Side-chain swaps in a minibinder against a glutamine amidotransferase type-2 domain-containing protein

The target is a glutamine amidotransferase type-2 domain-containing protein from Actinomycetota.

Target sequence: MCRLFGWVSDAPISVAQAIGTDLPLLSDLSAIHKDGWGGAFLGANGVIAMEKDTAAAFESDLYKKVIDSTDAPCGMIHLRWATGNYQVCVENTHPFMNGDMAFEHNGGFENASALADLIDPDLLAKREGETDSEWYFLYFQTLLRSTGSVAAAYRELIPVMNDLCPYTSLNSMIVTPDFFYVVSAHNPQRLPDGVEPDYYILSWDQSQGVTSAWSSGVRTREGNILENYHVLQINVATQEAVITPIQ

Starting binder sequence: RKVYIFAKFRKDGRMAIYQVEIDADDDFDPDDMTIEDLLDELEDSDFQNLDDIDDDWEAISVEIVDEN

Co-folded model of the target and the binder:
Amino acid sequence: MCRLFGWVSDAPISVAQAIGTDLPLLSDLSAIHKDGWGGAFLGANGVIAMEKDTAAAFESDLYKKVIDSTDAPCGMIHLRWATGNYQVCVENTHPFMNGDMAFEHNGGFENASALADLIDPDLLAKREGETDSEWYFLYFQTLLRSTGSVAAAYRELIPVMNDLCPYTSLNSMIVTPDFFYVVSAHNPQRLPDGVEPDYYILSWDQSQGVTSAWSSGVRTREGNILENYHVLQINVATQEAVITPIQ
Amino acid sequence: RKVYIFAKFRKDGRMAIYQVEIDADDDFDPDDMTIEDLLDELEDSDFQNLDDIDDDWEAISVEIVDEN
């Protein structure tokens, strides 16, 4: 059970500034989602920085500095709860980064190693951890190469995953130099035991010069629900939002 | 040619990764880069956490990613 938050703003701001008065709620969630945290932040000249720690966020000195002091015009945060199938180590901690993108995922799927034959060999060779999320990221990158767009990559990915890798959710956020992406792709009939009915609902809005997106429980306000099997694309420079079906 | 270099630093359960874009010349060899070289390339970054990377951190990889 993981929690996602991301934003785009006109000026560089911190996570604390982006989430505003809901910051205590994010921090309280880290006491539950205690198996590490990570974030990715867009810097000057297309630089992407990634910081992660296997400690729970509320106990992490790095988290406290990052939340208050890492200013970016676009960034995202992932709070991790390892469900017992994967070790708590930095290689299994989101986000994952390659090239000009950082990627985070909430959900799971079966049979992840079956993707090995579908992943370009040079991408497969970069795998560092054990998680299904990393297999997903490598396969997504393979399809992004061949299709040339995020939406087209997901239109190819989803049928393959439905066939080979039964999933609860492929919900993701992606930071690139030019765009922030929010992907809603989850199976309502495979909701994990013990979570709220809206656990995989992704919400977003544009308020007071900030576009933000979040998973269930991260904010107190209501947002726009991102319709399932759609990608939200936010232009980092302009905050223009485009929603595209991926199924 | 433009090259993306991933400067990866690790200390215990923490990891910091910075992507750096450079203009590679004919004699560029990523295997020859040191931690000092990587930090020099990062100096123009606005990220305040760079000051926390010190001698106790291990640089663990330099990768070329040749993206178009």
């Amino acid at each position: 059970m993981c929690r996602l938050f991301g934003w785009v703003s006109d000026a560089p701001i911190s996570v604390a500034q982006a989430i505003g008065t809901d910051l205590p709620l994010l921090s309280d969630l880290s006491a539950i989602h205690k198996d590490g945290w990570g974030g990715a932040f867009l810097g000057a000249n297309g630089v992407i920085a990634m910081e992660k720690d296997t400690a729970a966020a509320f106990e992490s000195d790095l988290y406290k500095k990052v939340i208050d002091s890492t200013d970016a015009p676009c960034g995202m945060i992932h709070l991790r709860w390892a469900t017992g199938n994967y070790q708590v180590c930095v290689e299994n901690t989101h986000p994952f980064m390659n090239g000009d993108m950082a990627f985070e995922h909430n959900g799971g799927f079966e049979n992840a190693s079956a993707l090995a034959d579908l992943i370009d060999p040079d991408l497969l060779a970069k795998r560092e951890g054990e998680t299904d999320s990393e297999w997903y990221f490598l396969y997504f990158q393979t399809l992004l190469r061949s299709t040339g767009s995020v939406a087209a990559a997901y239109r190819e990915l989803i049928p393959v995953m439905n066939d080979l890798c039964p999933y609860t959710s492929l919900n993701s956020m992606i930071v690139t130099p030019d765009f922030f992406y929010v992907v809603s792709a989850h199976n309502p009939q495979r909701l994990p035991d013990g979570v709220e009915p809206d656990y995989y609902i992704l919400s977003w809005d544009q308020s007071q010069g900030v576009t933000s997106a979040w998973s269930s429980g991260v904010r107190t306000r209501e947002g726009n629900i991102l319709e399932n099997y759609h990608v939200l694309q936010i232009n980092v420079a302009t905050q223009e939002a485009v929603i595209t079906p991926i199924q | 040619r433009k090259v993306y270099i991933f400067a990866k630093f690790r200390k215990d359960g923490r990891m910091a990764i910075y992507q750096v874009e450079i203009d590679a010349d004919d004699d560029f060899d990523p295997d020859d880069m040191t931690i000092e070289d990587l930090l020099d390339e990062l100096e123009d970054s606005d990220f305040q956490n760079l000051d926390d990377i010190d001698d106790d951190w291990e640089a663990i990889s330099v990768e070329i990613v040749d993206e178009n």

All structures and outcomes here are computed predictions, with nothing measured in a laboratory.

1. The first mutant swaps M to R at position 15, in the binder's second strand, and F to M at loop position 47. M15 pairs its backbone with target K52 and rests against target K52 and V90, while F47 lies on target F41, G43, A49 and T70. Were the binder to take on both swaps, the predicted result would be weaker binding, so the start remains the working design. The mutant cannot be placed reliably on the target. Disturbing either largely nonpolar contact could be responsible.

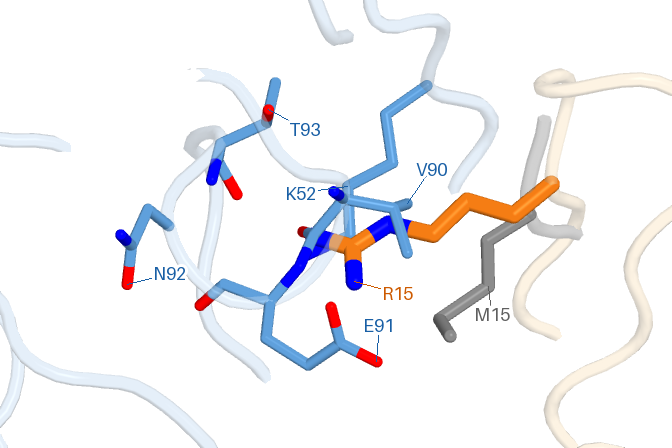
M to R at position 15, overlaid on the earlier pose, with the old side chain gray, the new one orange and target residues, including K52, V90 and E91, blue. Each close-up shows one of several predicted models, with close polar atoms joined by dashes; some don't hold up in repeat predictions, and the text doesn't count them.

2. This mutant swaps G to K at position 13, a loop residue whose backbone hydrogen-bonds to target T54. On the matter of this swap, predicted binding suffers. No dependable bound arrangement emerges. The loop may need a backbone shape that glycine adopts easily, or may lack room for a side chain.

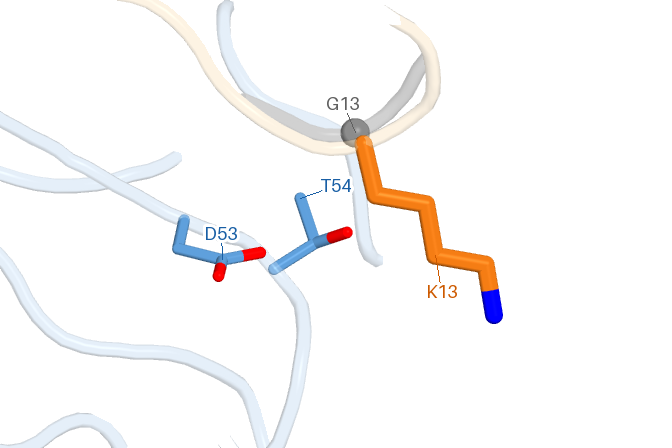
G to K at position 13, beside target D53 and T54.

3. Two loop swaps come together, F to L at position 47 and D to K at position 52. F47 covers the patch around target F41, and D52 forms a salt bridge with target K65. With these swaps, the modelled association seems to improve, and the mutant becomes the working design. L47 has no lasting contact, but binder K52 lies along target L62, V66 and T70 and hydrogen-bonds to T70. Lysine's reach may compensate for the lost contacts, though neither swap is tested alone.

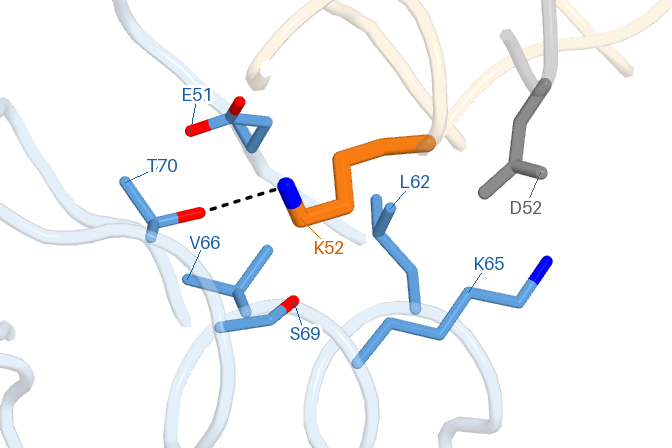
D to K at position 52, among target L62, K65, V66 and T70.

4. The next swap is F to Q at position 6, a first-strand site with no persistent target contact in the working design. Set against that design, the mutant is predicted to bind more strongly, and it is carried forward. Q6 also finds no regular partner, although binder Y4 now meets target V47. The contacts at position 6 do not explain the gain.

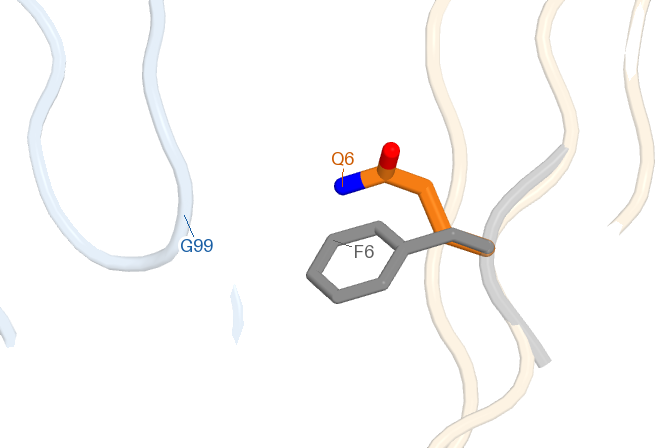
F to Q at position 6, near target G99.

5. The second strand receives A to I at position 16 and E to F at position 21. A16 only grazes target M50 and E51, and E21 rests on target N45. Were the binder to adopt this pair, a large loss of binding would be expected. I16 presses on target E51 and L62, while F21 hardly reaches N45. Binder Y18 loses its hold on target E51, and binder M15 its contact with target M50. Isoleucine may crowd its neighbours, though the other swap could contribute.

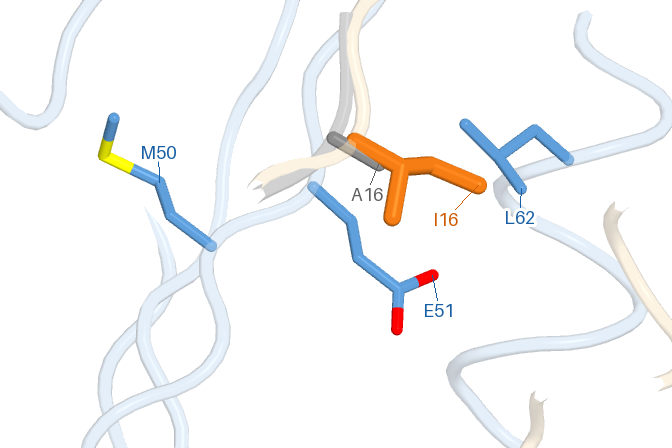
A to I at position 16, with target M50, E51 and L62.

6. This mutant combines G to M at position 13 with M to Y at position 15. G13 bonds to target T54, and M15 sits against target M50, K52 and V90. Here computed binding suffers severely. The binder's placement is uncertain, so new contacts cannot be assigned. Losing glycine's freedom and replacing a pliable chain with a rigid ring are both plausible causes.

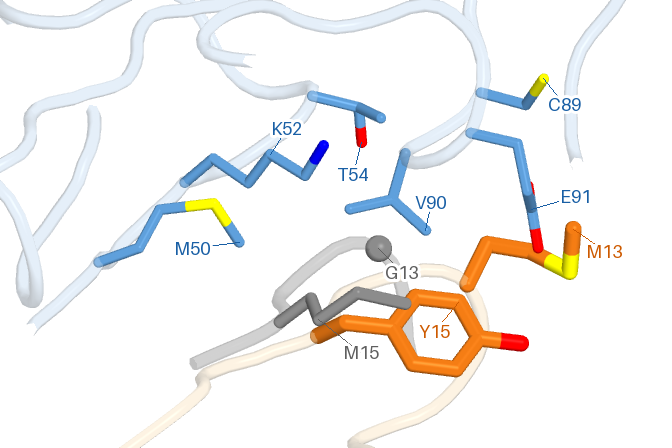
M to Y at position 15 and G to M at position 13, overlaid on the earlier pose near target M50, K52, T54 and V90.

7. G to H at position 13 now accompanies M to Y at position 15, again altering the residues that meet target T54 and target M50, K52 and V90. With this pair, the predicted association seems to deteriorate. Both positions keep their backbone pairing, and H13 adds contacts with target D53 and A55. However, Y15 packs only against V90, and binder R10 loses its salt bridge to target E91. The larger residues probably fit less well despite the preserved pairing.

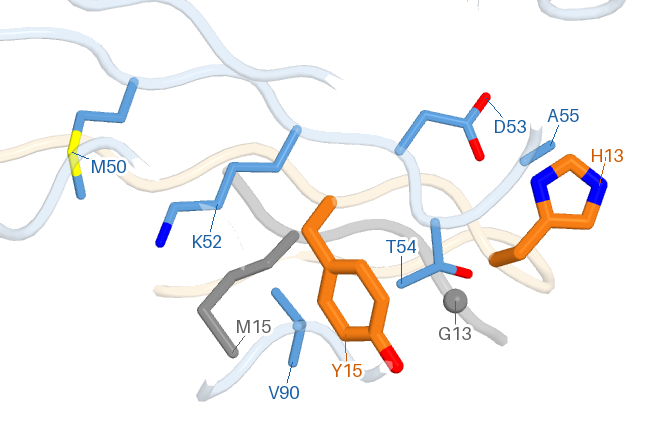
M to Y at position 15 and G to H at position 13, with target K52, D53, T54, A55 and V90.

8. The swaps here are M to P at position 15 and E to A at position 21. M15 pairs with the backbone of target K52, and E21 touches target N45. Compared with the working design, the mutant is predicted to be far weaker. It has no trustworthy bound pose. Proline lacks the amide hydrogen used in strand pairing, making it the likelier cause, although its effect is not isolated.

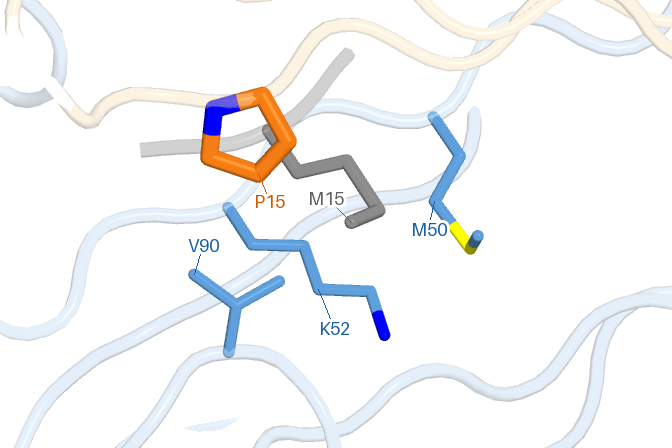
M to P at position 15, beside target M50, K52 and V90.

9. This mutant carries R to H at position 10, in the first strand, and M to W at position 15. R10 forms a salt bridge with target E91, and M15 nestles among target M50, K52 and V90. Were the binder to accept both, modelled binding would fall sharply. The complex is too uncertain to read contacts from. Tryptophan may be too bulky for the site, and the shorter, mostly neutral histidine is unlikely to sustain the bridge.

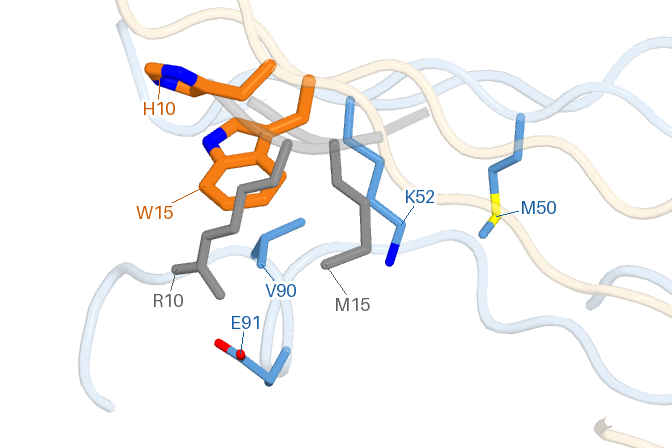
M to W at position 15 and R to H at position 10, with target M50, K52, V90 and E91.

10. Two loop residues change, Q to R at position 48 and K to S at position 52. Q48 hydrogen-bonds to the backbone of target D71, while binder K52 lies on target V66 and bonds to target S69 and T70. As for this pair, predicted binding suffers greatly. R48 finds no stable partner, and S52 merely brushes target L62 and K65. The loop presumably loses anchorage at both positions, with serine too short to replace lysine's contacts.

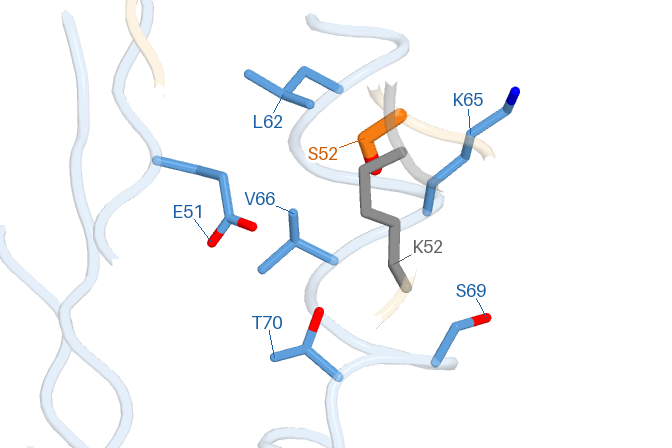
K to S at position 52, among target L62, K65, V66, S69 and T70.

11. A single swap, A to G at position 16, removes a methyl group from a residue lightly touching target M50 and E51. With glycine there, the computed association seems to weaken. G16 just reaches M50, and binder M15 no longer packs against that target residue. Glycine favors strands poorly and may loosen this paired segment.

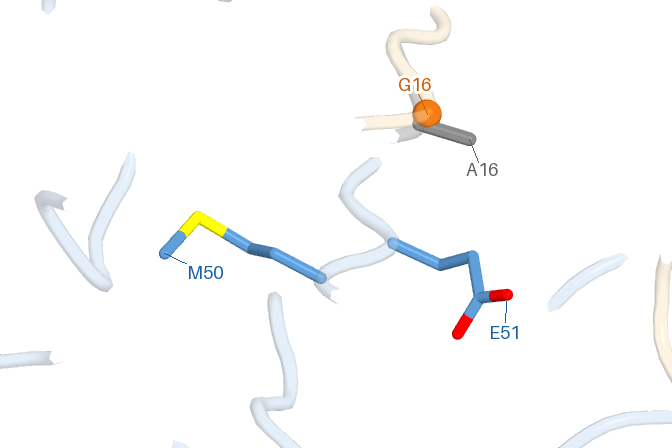
A to G at position 16, beside target M50 and E51.

12. This mutant has K to E at position 52 and D to R at position 66, in the third strand. Binder K52 contacts target V66, S69 and T70, whereas D66 has no consistent partner. Against the working design, predicted binding is stronger, and both swaps are kept. E52 forms a salt bridge with target K65, and R66 hydrogen-bonds to the backbone of target N45. Binder Y4 and Q19 gain packing on target N45 and I48 respectively, while binder Q48 releases target D71. Either new polar link could underlie the gain.

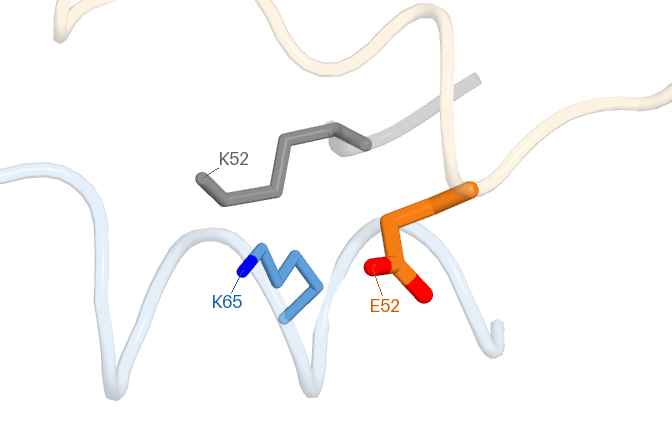
K to E at position 52 near target K65, with the old binder overlaid on the new pose.

13. Next come K to H at position 8, in the first strand, and R to S at position 66. K8 forms a salt bridge with target E128, and R66 bonds to target N45. Were the binder to take on these swaps, the expected result would be much weaker binding. Neither new residue holds a target contact, and binder Y4 leaves N45, although binder Q19 and L47 gain contacts. Both replacements are probably too short to reach the former partners.

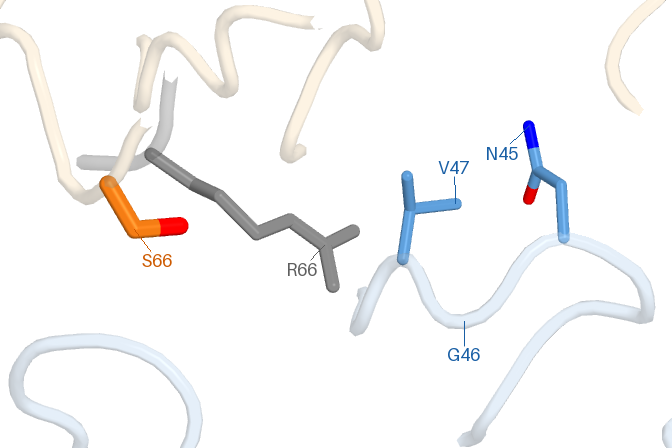
R to S at position 66, with target N45, G46 and V47.

14. G to P at position 13 is paired with M to Q at position 15. The old residues bond to the backbones of target T54 and K52 respectively, and M15 also touches target V90. On the matter of these swaps, modelled binding suffers heavily. The binder shifts, and neither new residue stays in contact with the target. Proline may distort the loop, while polar glutamine is probably a poor substitute for methionine's packing.

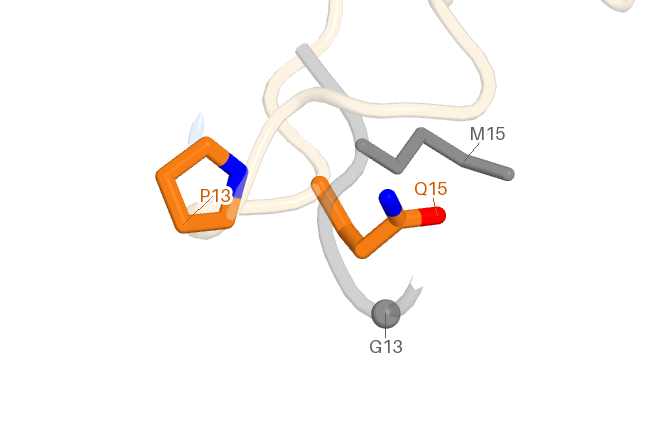
M to Q at position 15 and G to P at position 13, with the old binder overlaid on the new pose and no target residue drawn.

15. This mutant swaps only K to L at position 8, the partner of target E128. With leucine there, the predicted association seems to deteriorate markedly. L8 scarcely meets E128, and new contacts from binder Q19 to target I48 and from binder L47 to target G43 do not compensate. Because this swap stands alone, it suggests that the salt bridge matters, and that its loss could also account for mutant 13.

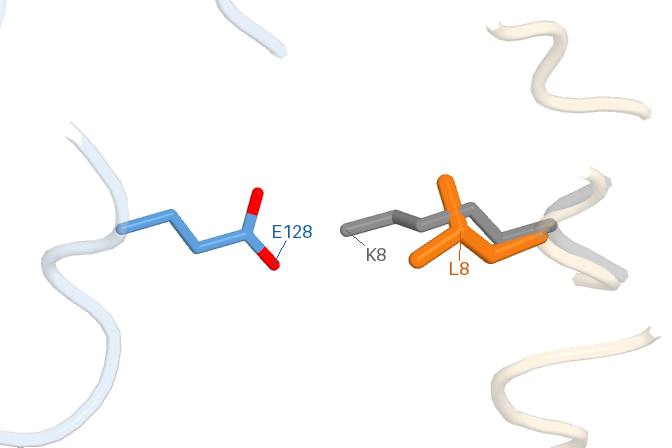
K to L at position 8, beside target E128.

16. Two loop swaps follow, L to F at position 47 and D to G at position 51. L47 touches target A49, and D51 has no sustained contact. Relative to the working design, the mutant is computed to bind more strongly, and it takes that design's place. F47 spreads over target F41, L42, G43, A49, T70 and A72, and the backbone of G51 bonds to target E51. Binder R14 gains a salt bridge to that glutamate, and binder Q19 and D46 bond to the backbones of target I48 and A44. The ring may fill this patch better, and removing an acid near E51 may ease repulsion, but the effects cannot be separated.

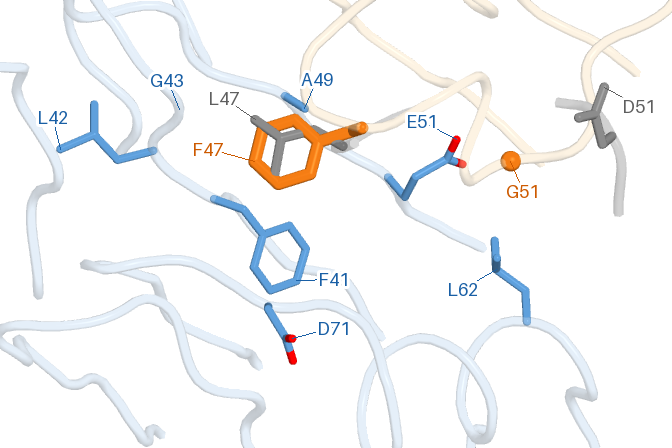
L to F at position 47 and D to G at position 51, with target F41, L42, G43, A49 and E51.

17. The swap here is A to V at position 16, where alanine skims target M50 and E51. Were the binder to take on valine, predicted binding would decline. V16 presses against E51, which loses its salt bridge with binder R14 and its hydrogen bond with binder Y18, although binder F47 and N49 gain contacts elsewhere. As with isoleucine, a branched side chain appears to crowd the polar links around this glutamate.

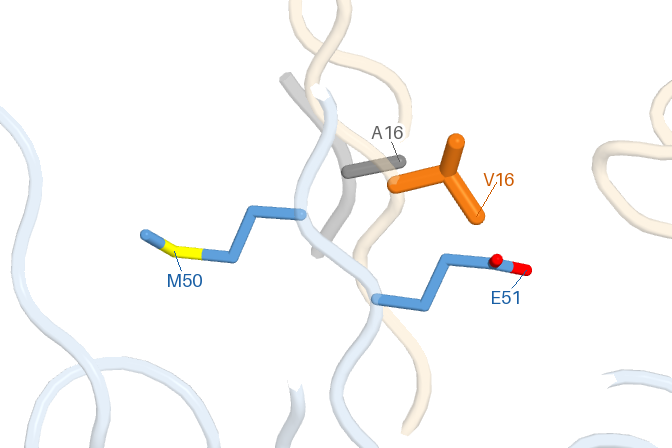
A to V at position 16, beside target M50 and E51.

18. This mutant joins R to V at position 10 with Y to H at position 18, in the second strand. R10 touches target V90 and bridges to target E91, while Y18 lies on target A49 and E51 and hydrogen-bonds to the latter. With both swaps, the modelled association seems to hold, and the working design is unchanged. V10 has no lasting contact, but H18 keeps the A49 contact and the bond to E51. Binder M15 and L50 gain packing on target M50 and F41. The E91 bridge may be dispensable, or these gains may offset its loss.

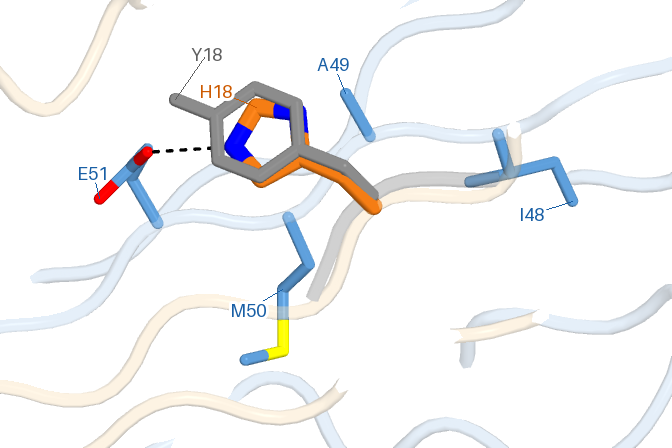
Y to H at position 18, with target I48, A49, M50 and E51.

The best design overall is mutant 16, which is predicted to bind far better than the start and has a confidently modelled interface. Its net swaps are F to Q at position 6, D to G at position 51, D to E at position 52 and D to R at position 66.

Final binder sequence: RKVYIQAKFRKDGRMAIYQVEIDADDDFDPDDMTIEDLLDELEDSDFQNLGEIDDDWEAISVEIVREN

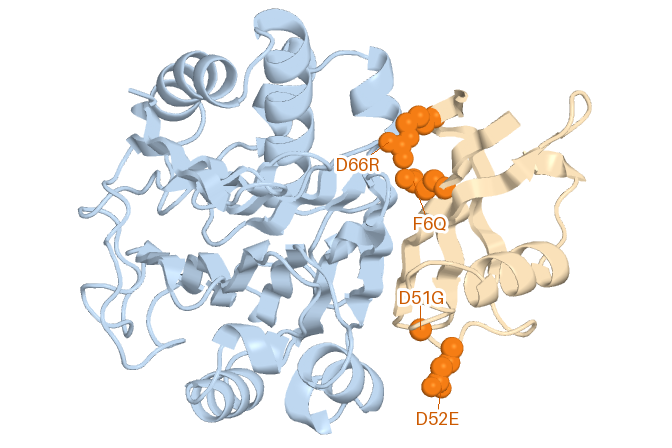
The whole final complex, with the target pale blue, the binder pale orange and side chains that differ from the start as orange spheres.

The predictions favor a binder whose G13, M15, I17 and Q19 pair backbone to backbone with target T54, K52, M50 and I48. Along this stretch they prefer glycine at position 13 and alanine at position 16, which seems to leave room for binder R14 and Y18 to reach target E51. Flexible, nonpolar methionine appears to suit position 15, although it is never swapped alone. Lysine at position 8, opposite target E128, is the best-supported charge, whereas binder R10 seems more negotiable.

On the evidence of paired swaps, the predictions also favor an aromatic ring at position 47 over the target's F41 patch together with glycine at 51, and glutamate at 52 facing target K65 together with arginine at 66 reaching target N45. Glutamine is preferred to phenylalanine at position 6, for no evident reason. They disfavor replacing the lysine at position 8, adding a side chain at 13, putting rings or polar groups at 15, using glycine or branched residues at 16, and placing proline where the two backbones pair.